Consider a phenylalanine on a beta strand of ribosome-binding factor A, a cyanobacterial protein that helps the small ribosomal subunit mature. Its ring lies beside a methionine, with small polar residues and then charged ones farther along the site. Our minibinder, a three-helix protein of 67 residues, addresses this surface. All the structures and binding outcomes here are computed, not measured.

Here is the target: MKTHRPARVGELIRREVSDMLLREQLRSLRGSSMVSVTDVEVTGDLRQAKIFVSIFGTPESQATAMSGLEEATSFVRQEIGRRIRLRYTPEISFVQDRSLERGAMINELINSVRPTEIAKAIPEEEEEE

And here is the starting binder: NPLSEREQRSVAAQAETAEGMFEYMREEGKVEEAREARRVFYEHLGRGDVPGAVQNLIERFNRAMAQ

Predicted structure:
Amino acid sequence: MKTHRPARVGELIRREVSDMLLREQLRSLRGSSMVSVTDVEVTGDLRQAKIFVSIFGTPESQATAMSGLEEATSFVRQEIGRRIRLRYTPEISFVQDRSLERGAMINELINSVRPTEIAKAIPEEEEEE
Amino acid sequence: NPLSEREQRSVAAQAETAEGMFEYMREEGKVEEAREARRVFYEHLGRGDVPGAVQNLIERFNRAMAQ
């Protein structure tokens, strides 16, 4: 059996929770916030997972989103166990990631996260070159 | 200042979410709306304006889906 490393489990959780949140956002973005999973830290024993989220919106909508995530903890954990075959489904908690609120320059973003090769049917910034 | 690893992951996560939303808009027949939203999103990111990129995406998405 290949032993699941915390980083691998974290990436699996990140992908599935991101998908869950995207579907939630599609239904609830008739509201006012956007939630993205920025990282998942899993303990070495694979029993606990901390899910970092960035939330954009008004301070009120951010608080509402965090409260909703915290209230949904049991449901999200259950979905993780349904979607990912693990020996143990980690206990989860949500933590707000405020790292980008420092006003950091993000010019490197264009080079690291533009999936333009996949979406070249709509290549907007690269075509003007 | 260069972005930290955490900041880079956060930026990548925002773009990943945005691309999912653009794809959903296209699947719902809002092709021109998705094209414009994506153009504006990356225009803001090119300036280093993540809050503006996300704000405009939210507004455009909500407007398109309300039609």

The phenylalanine is the target's F56, and the methionine is M34. The binder's first helix runs past the target's L100, T38, S36 and M34, while its third covers F56 and reaches L26. Each candidate is compared with the best design so far, the parent sequence.

We begin with S10P, whose predicted affinity sinks far below the parent's. The binder's S10, in the first helix, hydrogen-bonds to the target's D97 and S99 and touches L100. With proline, no reliable complex emerges. Proline lacks both the hydroxyl and the backbone NH, so it probably disturbs the helix itself.

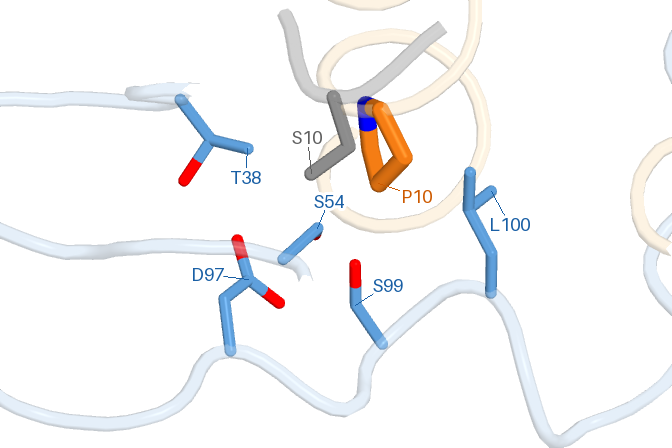
S10P overlaid on the earlier pose near target D97, S99 and L100, with the old side chain gray, the new one orange and target residues blue. Here and below, any dashes link polar atoms that lie close in one sampled model; the discussion ignores those that don't recur across predictions.

For the candidate combining N1Q, E7K and S10V, the predicted strength of binding grows. The binder's position 1 makes no lasting contact either way. K7 gives up the glutamate's salt bridge to the target's R102 but stays against S99 and L100. V10 trades the serine's hydrogen bonds for contact with the target's T38 and L100, a plausible fit for a small greasy side chain. We cannot divide the credit here, and all three substitutions go forward.

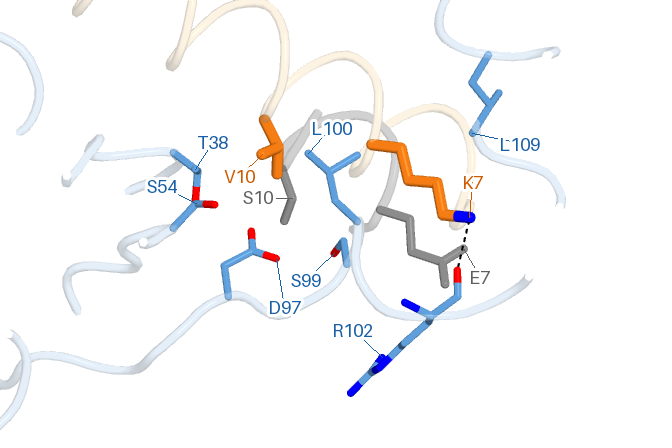
S10V and E7K near target T38, S99, L100 and R102.

With Q8V and Y42W in place, predicted binding is much weaker than for the parent. The binder's Q8 has no steady partner, while Y42, in the second helix, rests on the target's P115. The new complex is too uncertain to read. Valine's low helix propensity or tryptophan's bulk could be responsible.

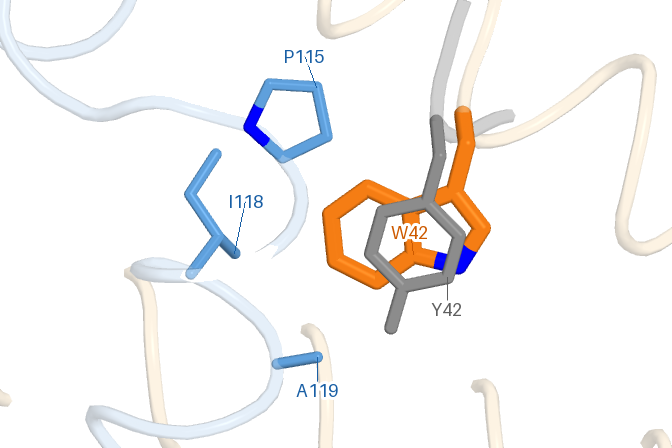
Y42W near target P115, I118 and A119.

What R47L, V54W and L57D do to predicted binding is reduce it sharply. The binder's position 47 stays off the target. In the third helix, V54 lies against the target's M34 and F56, and L57 grazes M34, but neither replacement keeps those contacts. A large ring and a carboxylate both seem ill suited to this closely fitted hydrophobic patch.

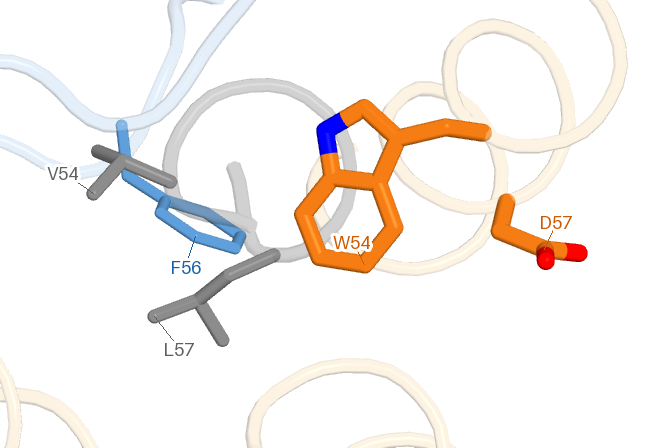
V54W and L57D near target F56, with the old binder overlaid on the new pose.

The binder bearing V11L and L57E is predicted to engage the target far less tightly than the parent does. Its position 11 touches the target's L100 as either residue. E57 loses the light contact with M34, and the shifted binder's Y24 leaves the target's L26. Acid at position 57 is again a suspect, though it is never tested alone.

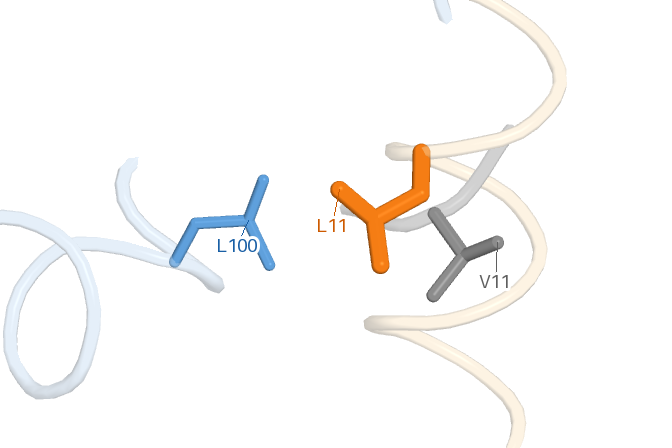
V11L near target L100, with the old binder overlaid on the new pose.

Judged against the parent, the A13T and D49F candidate has a much looser predicted hold. The binder's A13 sits against the target's T38, while D49, in a loop, has no steady partner. No dependable pose results. Threonine may crowd the strand, or the loop may miss its aspartate.

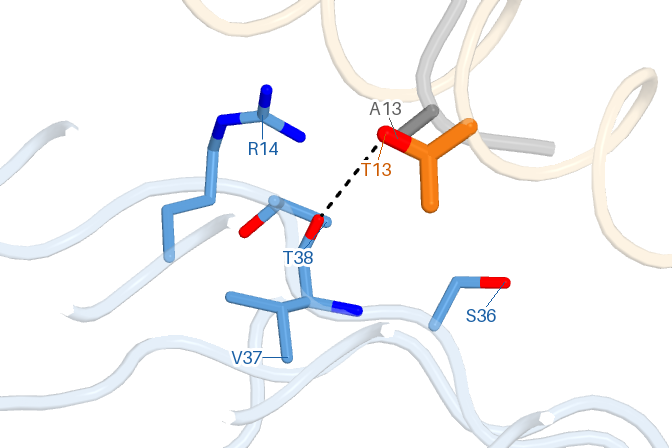
A13T near target S36, V37 and T38.

The Q8R candidate's affinity probably rises above the parent's. Neither glutamine nor arginine at this first-helix position holds a steady contact. The pose adjusts, and the binder's M65 meets the target's L29, but the contacts offer no direct explanation. Q8R is carried forward.

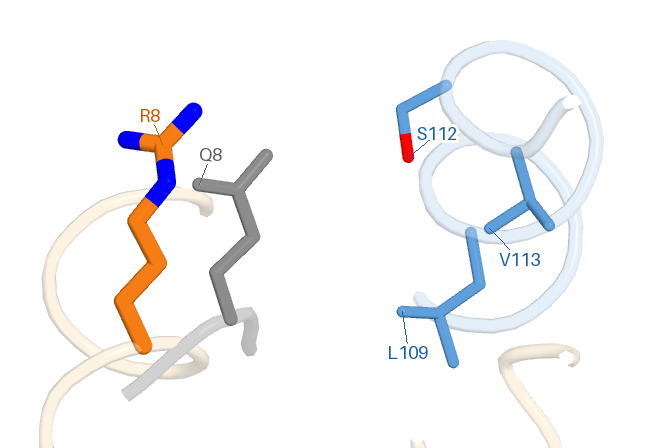
Q8R near target L109, S112 and V113.

For K7E, which undoes an earlier substitution, the predicted strength of binding shrinks. The binder's glutamate regains the salt bridge to the target's R102 and keeps L100, but loses S99. In the altered pose, the binder's Y24 and F61 both leave the target's L26. Lysine is thus preferred in this background, perhaps because its longer hydrocarbon stem is worth more than an exposed ion pair.

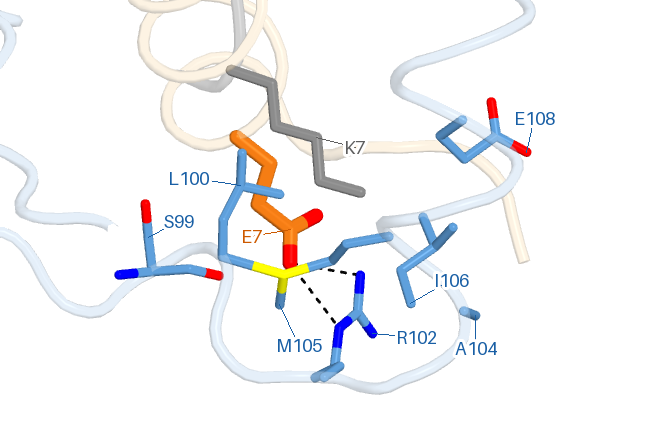
K7E near target S99, L100 and R102.

With R6H and Y24H in place, predicted binding is far weaker. The binder's R6 only brushes the target's S99, whereas H6 hydrogen-bonds to both D97 and S99. At the other end of the helix, H24 loses the tyrosine's contact with the target's L26. The new hydrogen bonds do not rescue the pair, and either substitution may be costly.

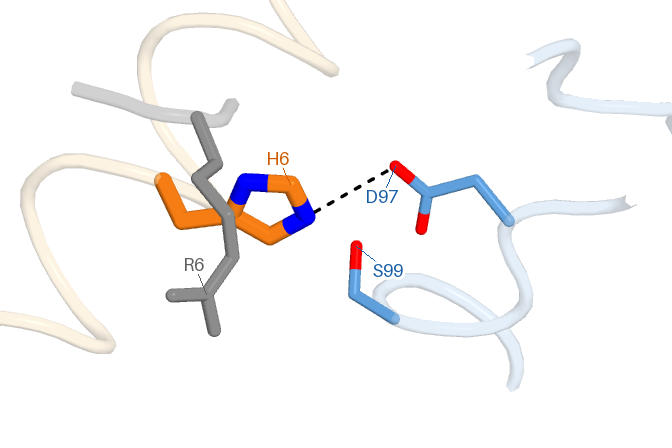
R6H near target D97 and S99.

What R39N does to predicted binding is reduce it. Neither residue at this second-helix position has a steady target partner, and the shifted binder's K7 even gains the target's L109. The contacts leave the loss unexplained, though asparagine is generally a poorer helix former.

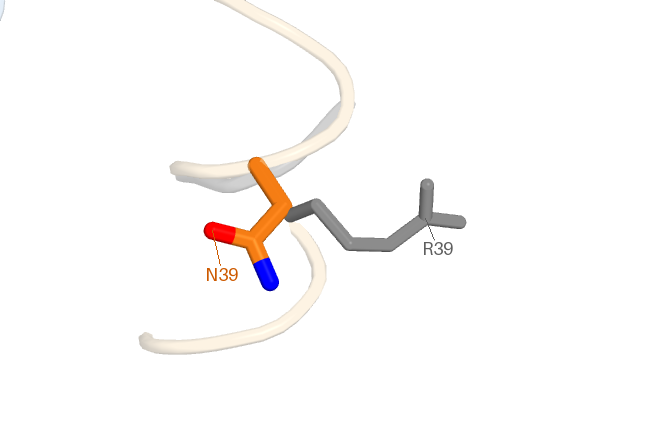
R39N, with the old binder overlaid on the new pose and no target residue close enough to draw.

The binder bearing R47F is expected to engage the target about as tightly as the parent does. Position 47, in the second helix, stays away from the interface, so the ring finds nothing to cover. The binder's M65 slips off the target's L29 at no evident cost. We keep the parent.

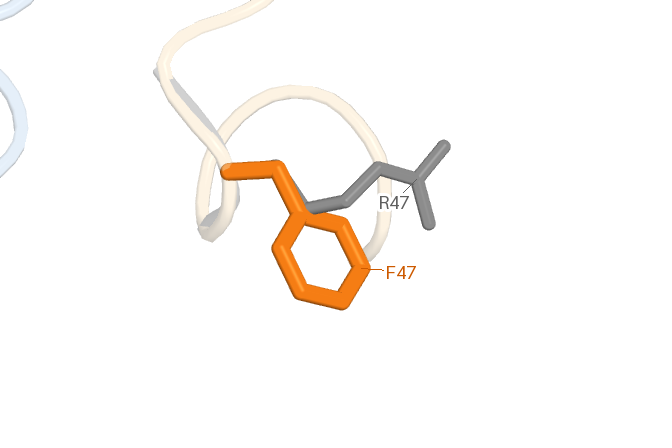
R47F, with the old binder overlaid on the new pose and no target residue within drawing range.

Judged against the parent, the predicted hold of the R9Y and R47M candidate is far looser. The binder's R9 forms a salt bridge with the target's D39, which tyrosine cannot reproduce, and the model no longer settles on a pose. Since position 47 has just tolerated phenylalanine, R9Y is the likelier cause.

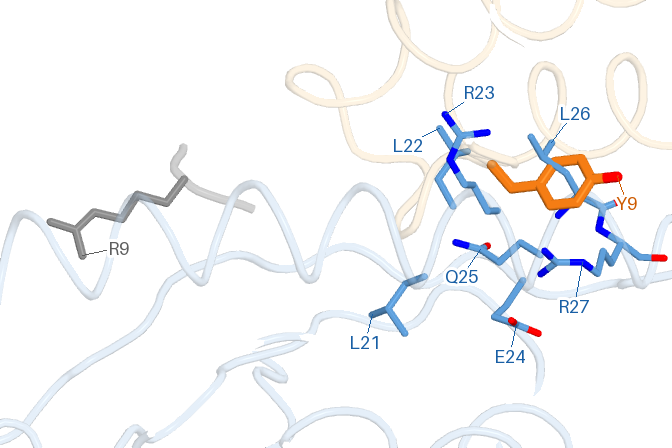
R9Y overlaid on the earlier pose, with target L21 through R27 drawn.

With I58D and N62D together, predicted affinity falls far below the parent's. In the third helix, I58 touches the target's S32, S33 and F56, and N62 hydrogen-bonds to the backbone of G31. D58 keeps S32 and gains a salt bridge to R30 but abandons F56, while D62 only skims R27 and R30. An ion pair seems a poor exchange for hydrophobic cover and a backbone hydrogen bond.

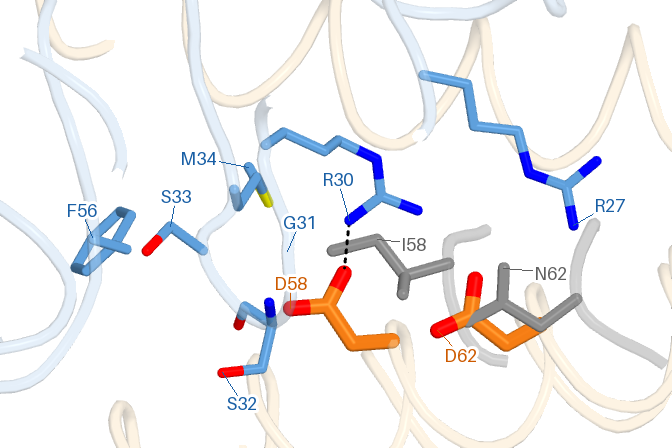
I58D and N62D near target R30, G31, S32, S33 and F56.

For Q14V with V54A, the predicted strength of binding grows. The binder's Q14 touches the target's M34, whereas V14 meets F56. A54 keeps F56 and releases M34. As the pose shifts, the binder's M21 and L57 settle onto M34, and V50 reaches L100. Smaller nonpolar side chains may let the helices nestle around the ring. Both substitutions go forward, with neither isolated as the cause.

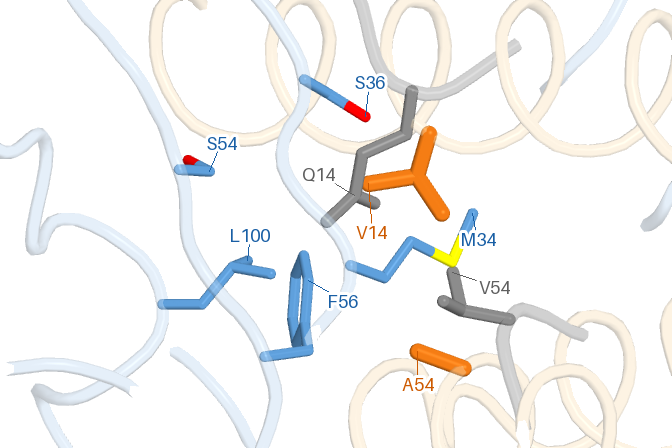
Q14V and V54A near target M34, F56 and L100.

With V14R in place, predicted binding is much weaker than for this new parent. The arginine loses the valine's contact with the target's F56 and finds no other. The binder's V50 also leaves F56 and L100, and M21 leaves M34. A long, charged side chain probably cannot be accommodated in this hydrophobic center.

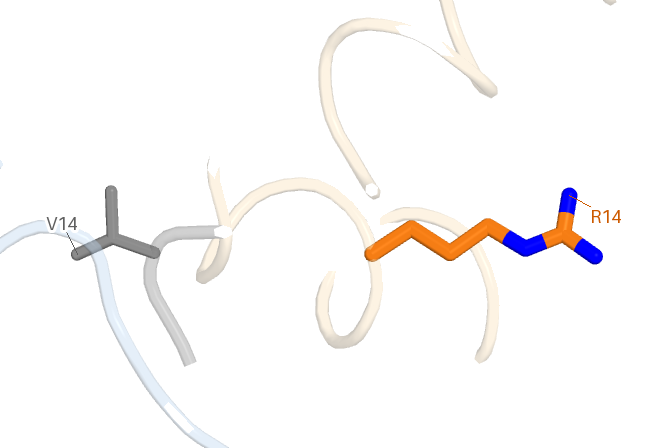
V14R, with the old binder overlaid on the new pose and no target residue near enough to show.

What A12W does to predicted binding is essentially nothing. The binder's A12, in the first helix, has no steady partner, and tryptophan reaches the target's A121 and I122. These lie toward the target's acidic tail, where extra contact may be worth little. The parent stays.

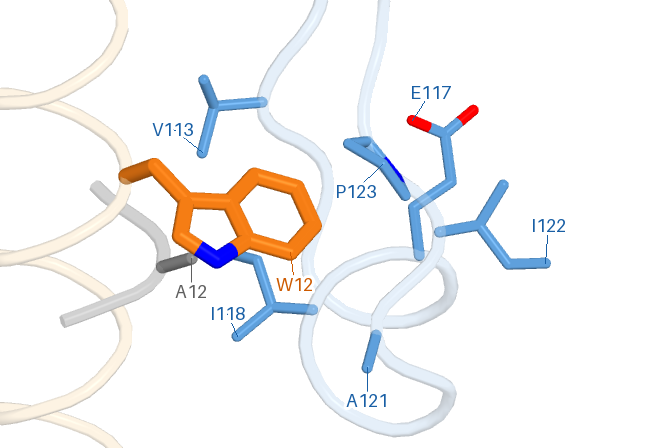
A12W near target I118, A121 and I122.

The binder bearing R6Y is predicted to engage the target far less tightly. Its R6 sits near the target's R102, so removing a like charge might seem helpful, yet tyrosine yields no trustworthy pose. Both candidates with a ring here fare badly, and the contacts do not tell us why arginine is preferred.

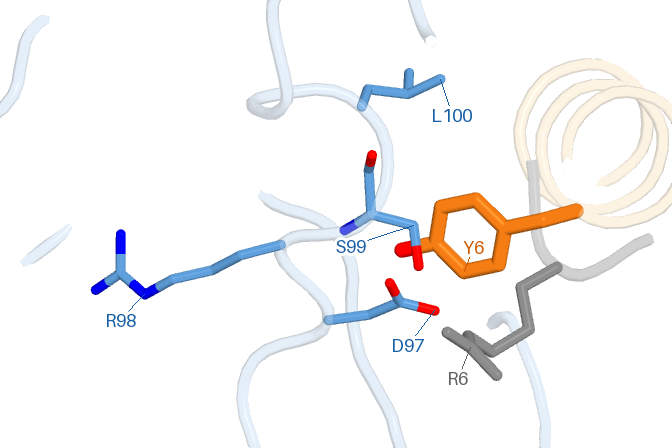
R6Y overlaid on the earlier pose near target D97, R98, S99 and L100.

Judged against the parent, the L45I candidate's predicted hold is neither firmer nor looser. The binder's L45, in the second helix, touches the target's I118, and isoleucine lets go. That peripheral contact appears dispensable, and the parent is retained.

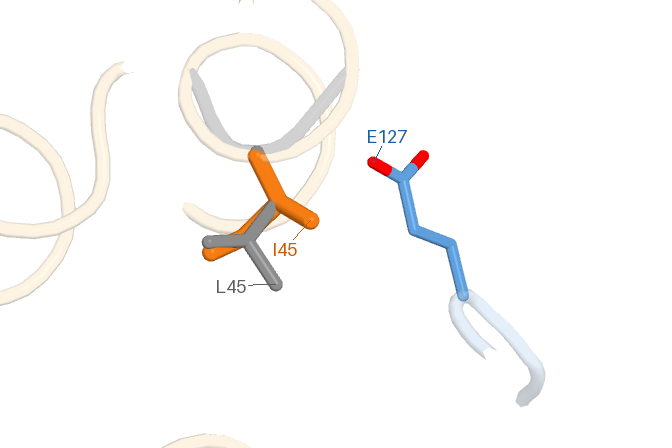
L45I with target E127 drawn and the old binder overlaid on the new pose.

The predicted affinity of the L3T and A13N candidate sinks far below the parent's. The binder's T3 loses the leucine's contact with the target's S99. N13 stays against T38 and adds hydrogen bonds involving S36 and the T38 backbone, but the pose moves and the binder's K7 leaves L100. As with threonine, a larger residue at position 13 may crowd the strand, although both come with a second substitution.

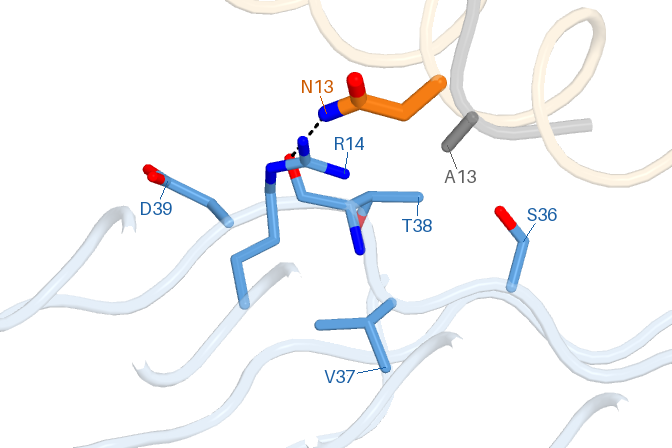
A13N near target S36, V37 and T38.

The best design overall therefore carries N1Q, E7K, Q8R, S10V, Q14V and V54A. It is predicted to bind far better than the start, with a confidently modelled interface.

Its sequence is: QPLSERKRRVVAAVAETAEGMFEYMREEGKVEEAREARRVFYEHLGRGDVPGAAQNLIERFNRAMAQ

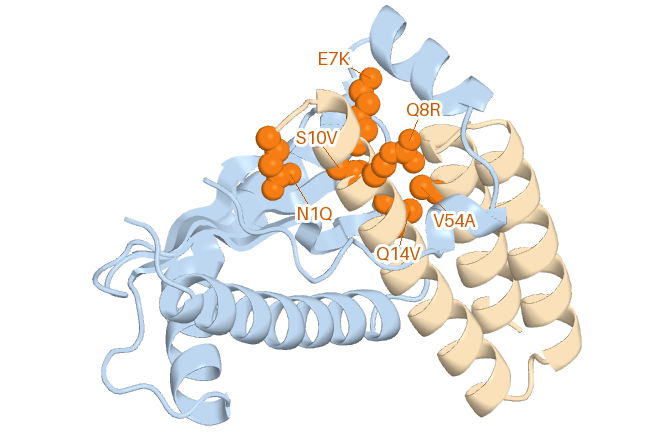
The whole final complex, with the target pale blue, the binder pale orange and side chains that differ from the start as orange spheres.

So what does this target want? The predictions favor compact, nonpolar side chains around its F56, supplied by the binder's V14, V50 and A54, with M21, L57 and I58 covering M34. On one side, they favor the binder's K7 and V10 against the target's L100, and a small A13 against T38. On the other, the binder's Y24 and F61 hold the target's L26.

The favored design borders this core with polar contacts, from the binder's R9, E16, T17 and N62 to the target's D39, R14, S36 and G31 backbone, respectively. The predictions also prefer arginine at binder positions 6, 8 and 39, for reasons the contacts do not reveal, while positions 12, 45 and 47 offer some freedom.

They argue against proline at binder position 10, rings at 6 and arginine at 14, and, less certainly, against bulk at 13 or 54 and acids at 57, 58 or 62. Above all, they favor keeping the hydrophobic center well seated over adding a hydrogen bond or salt bridge at its edge.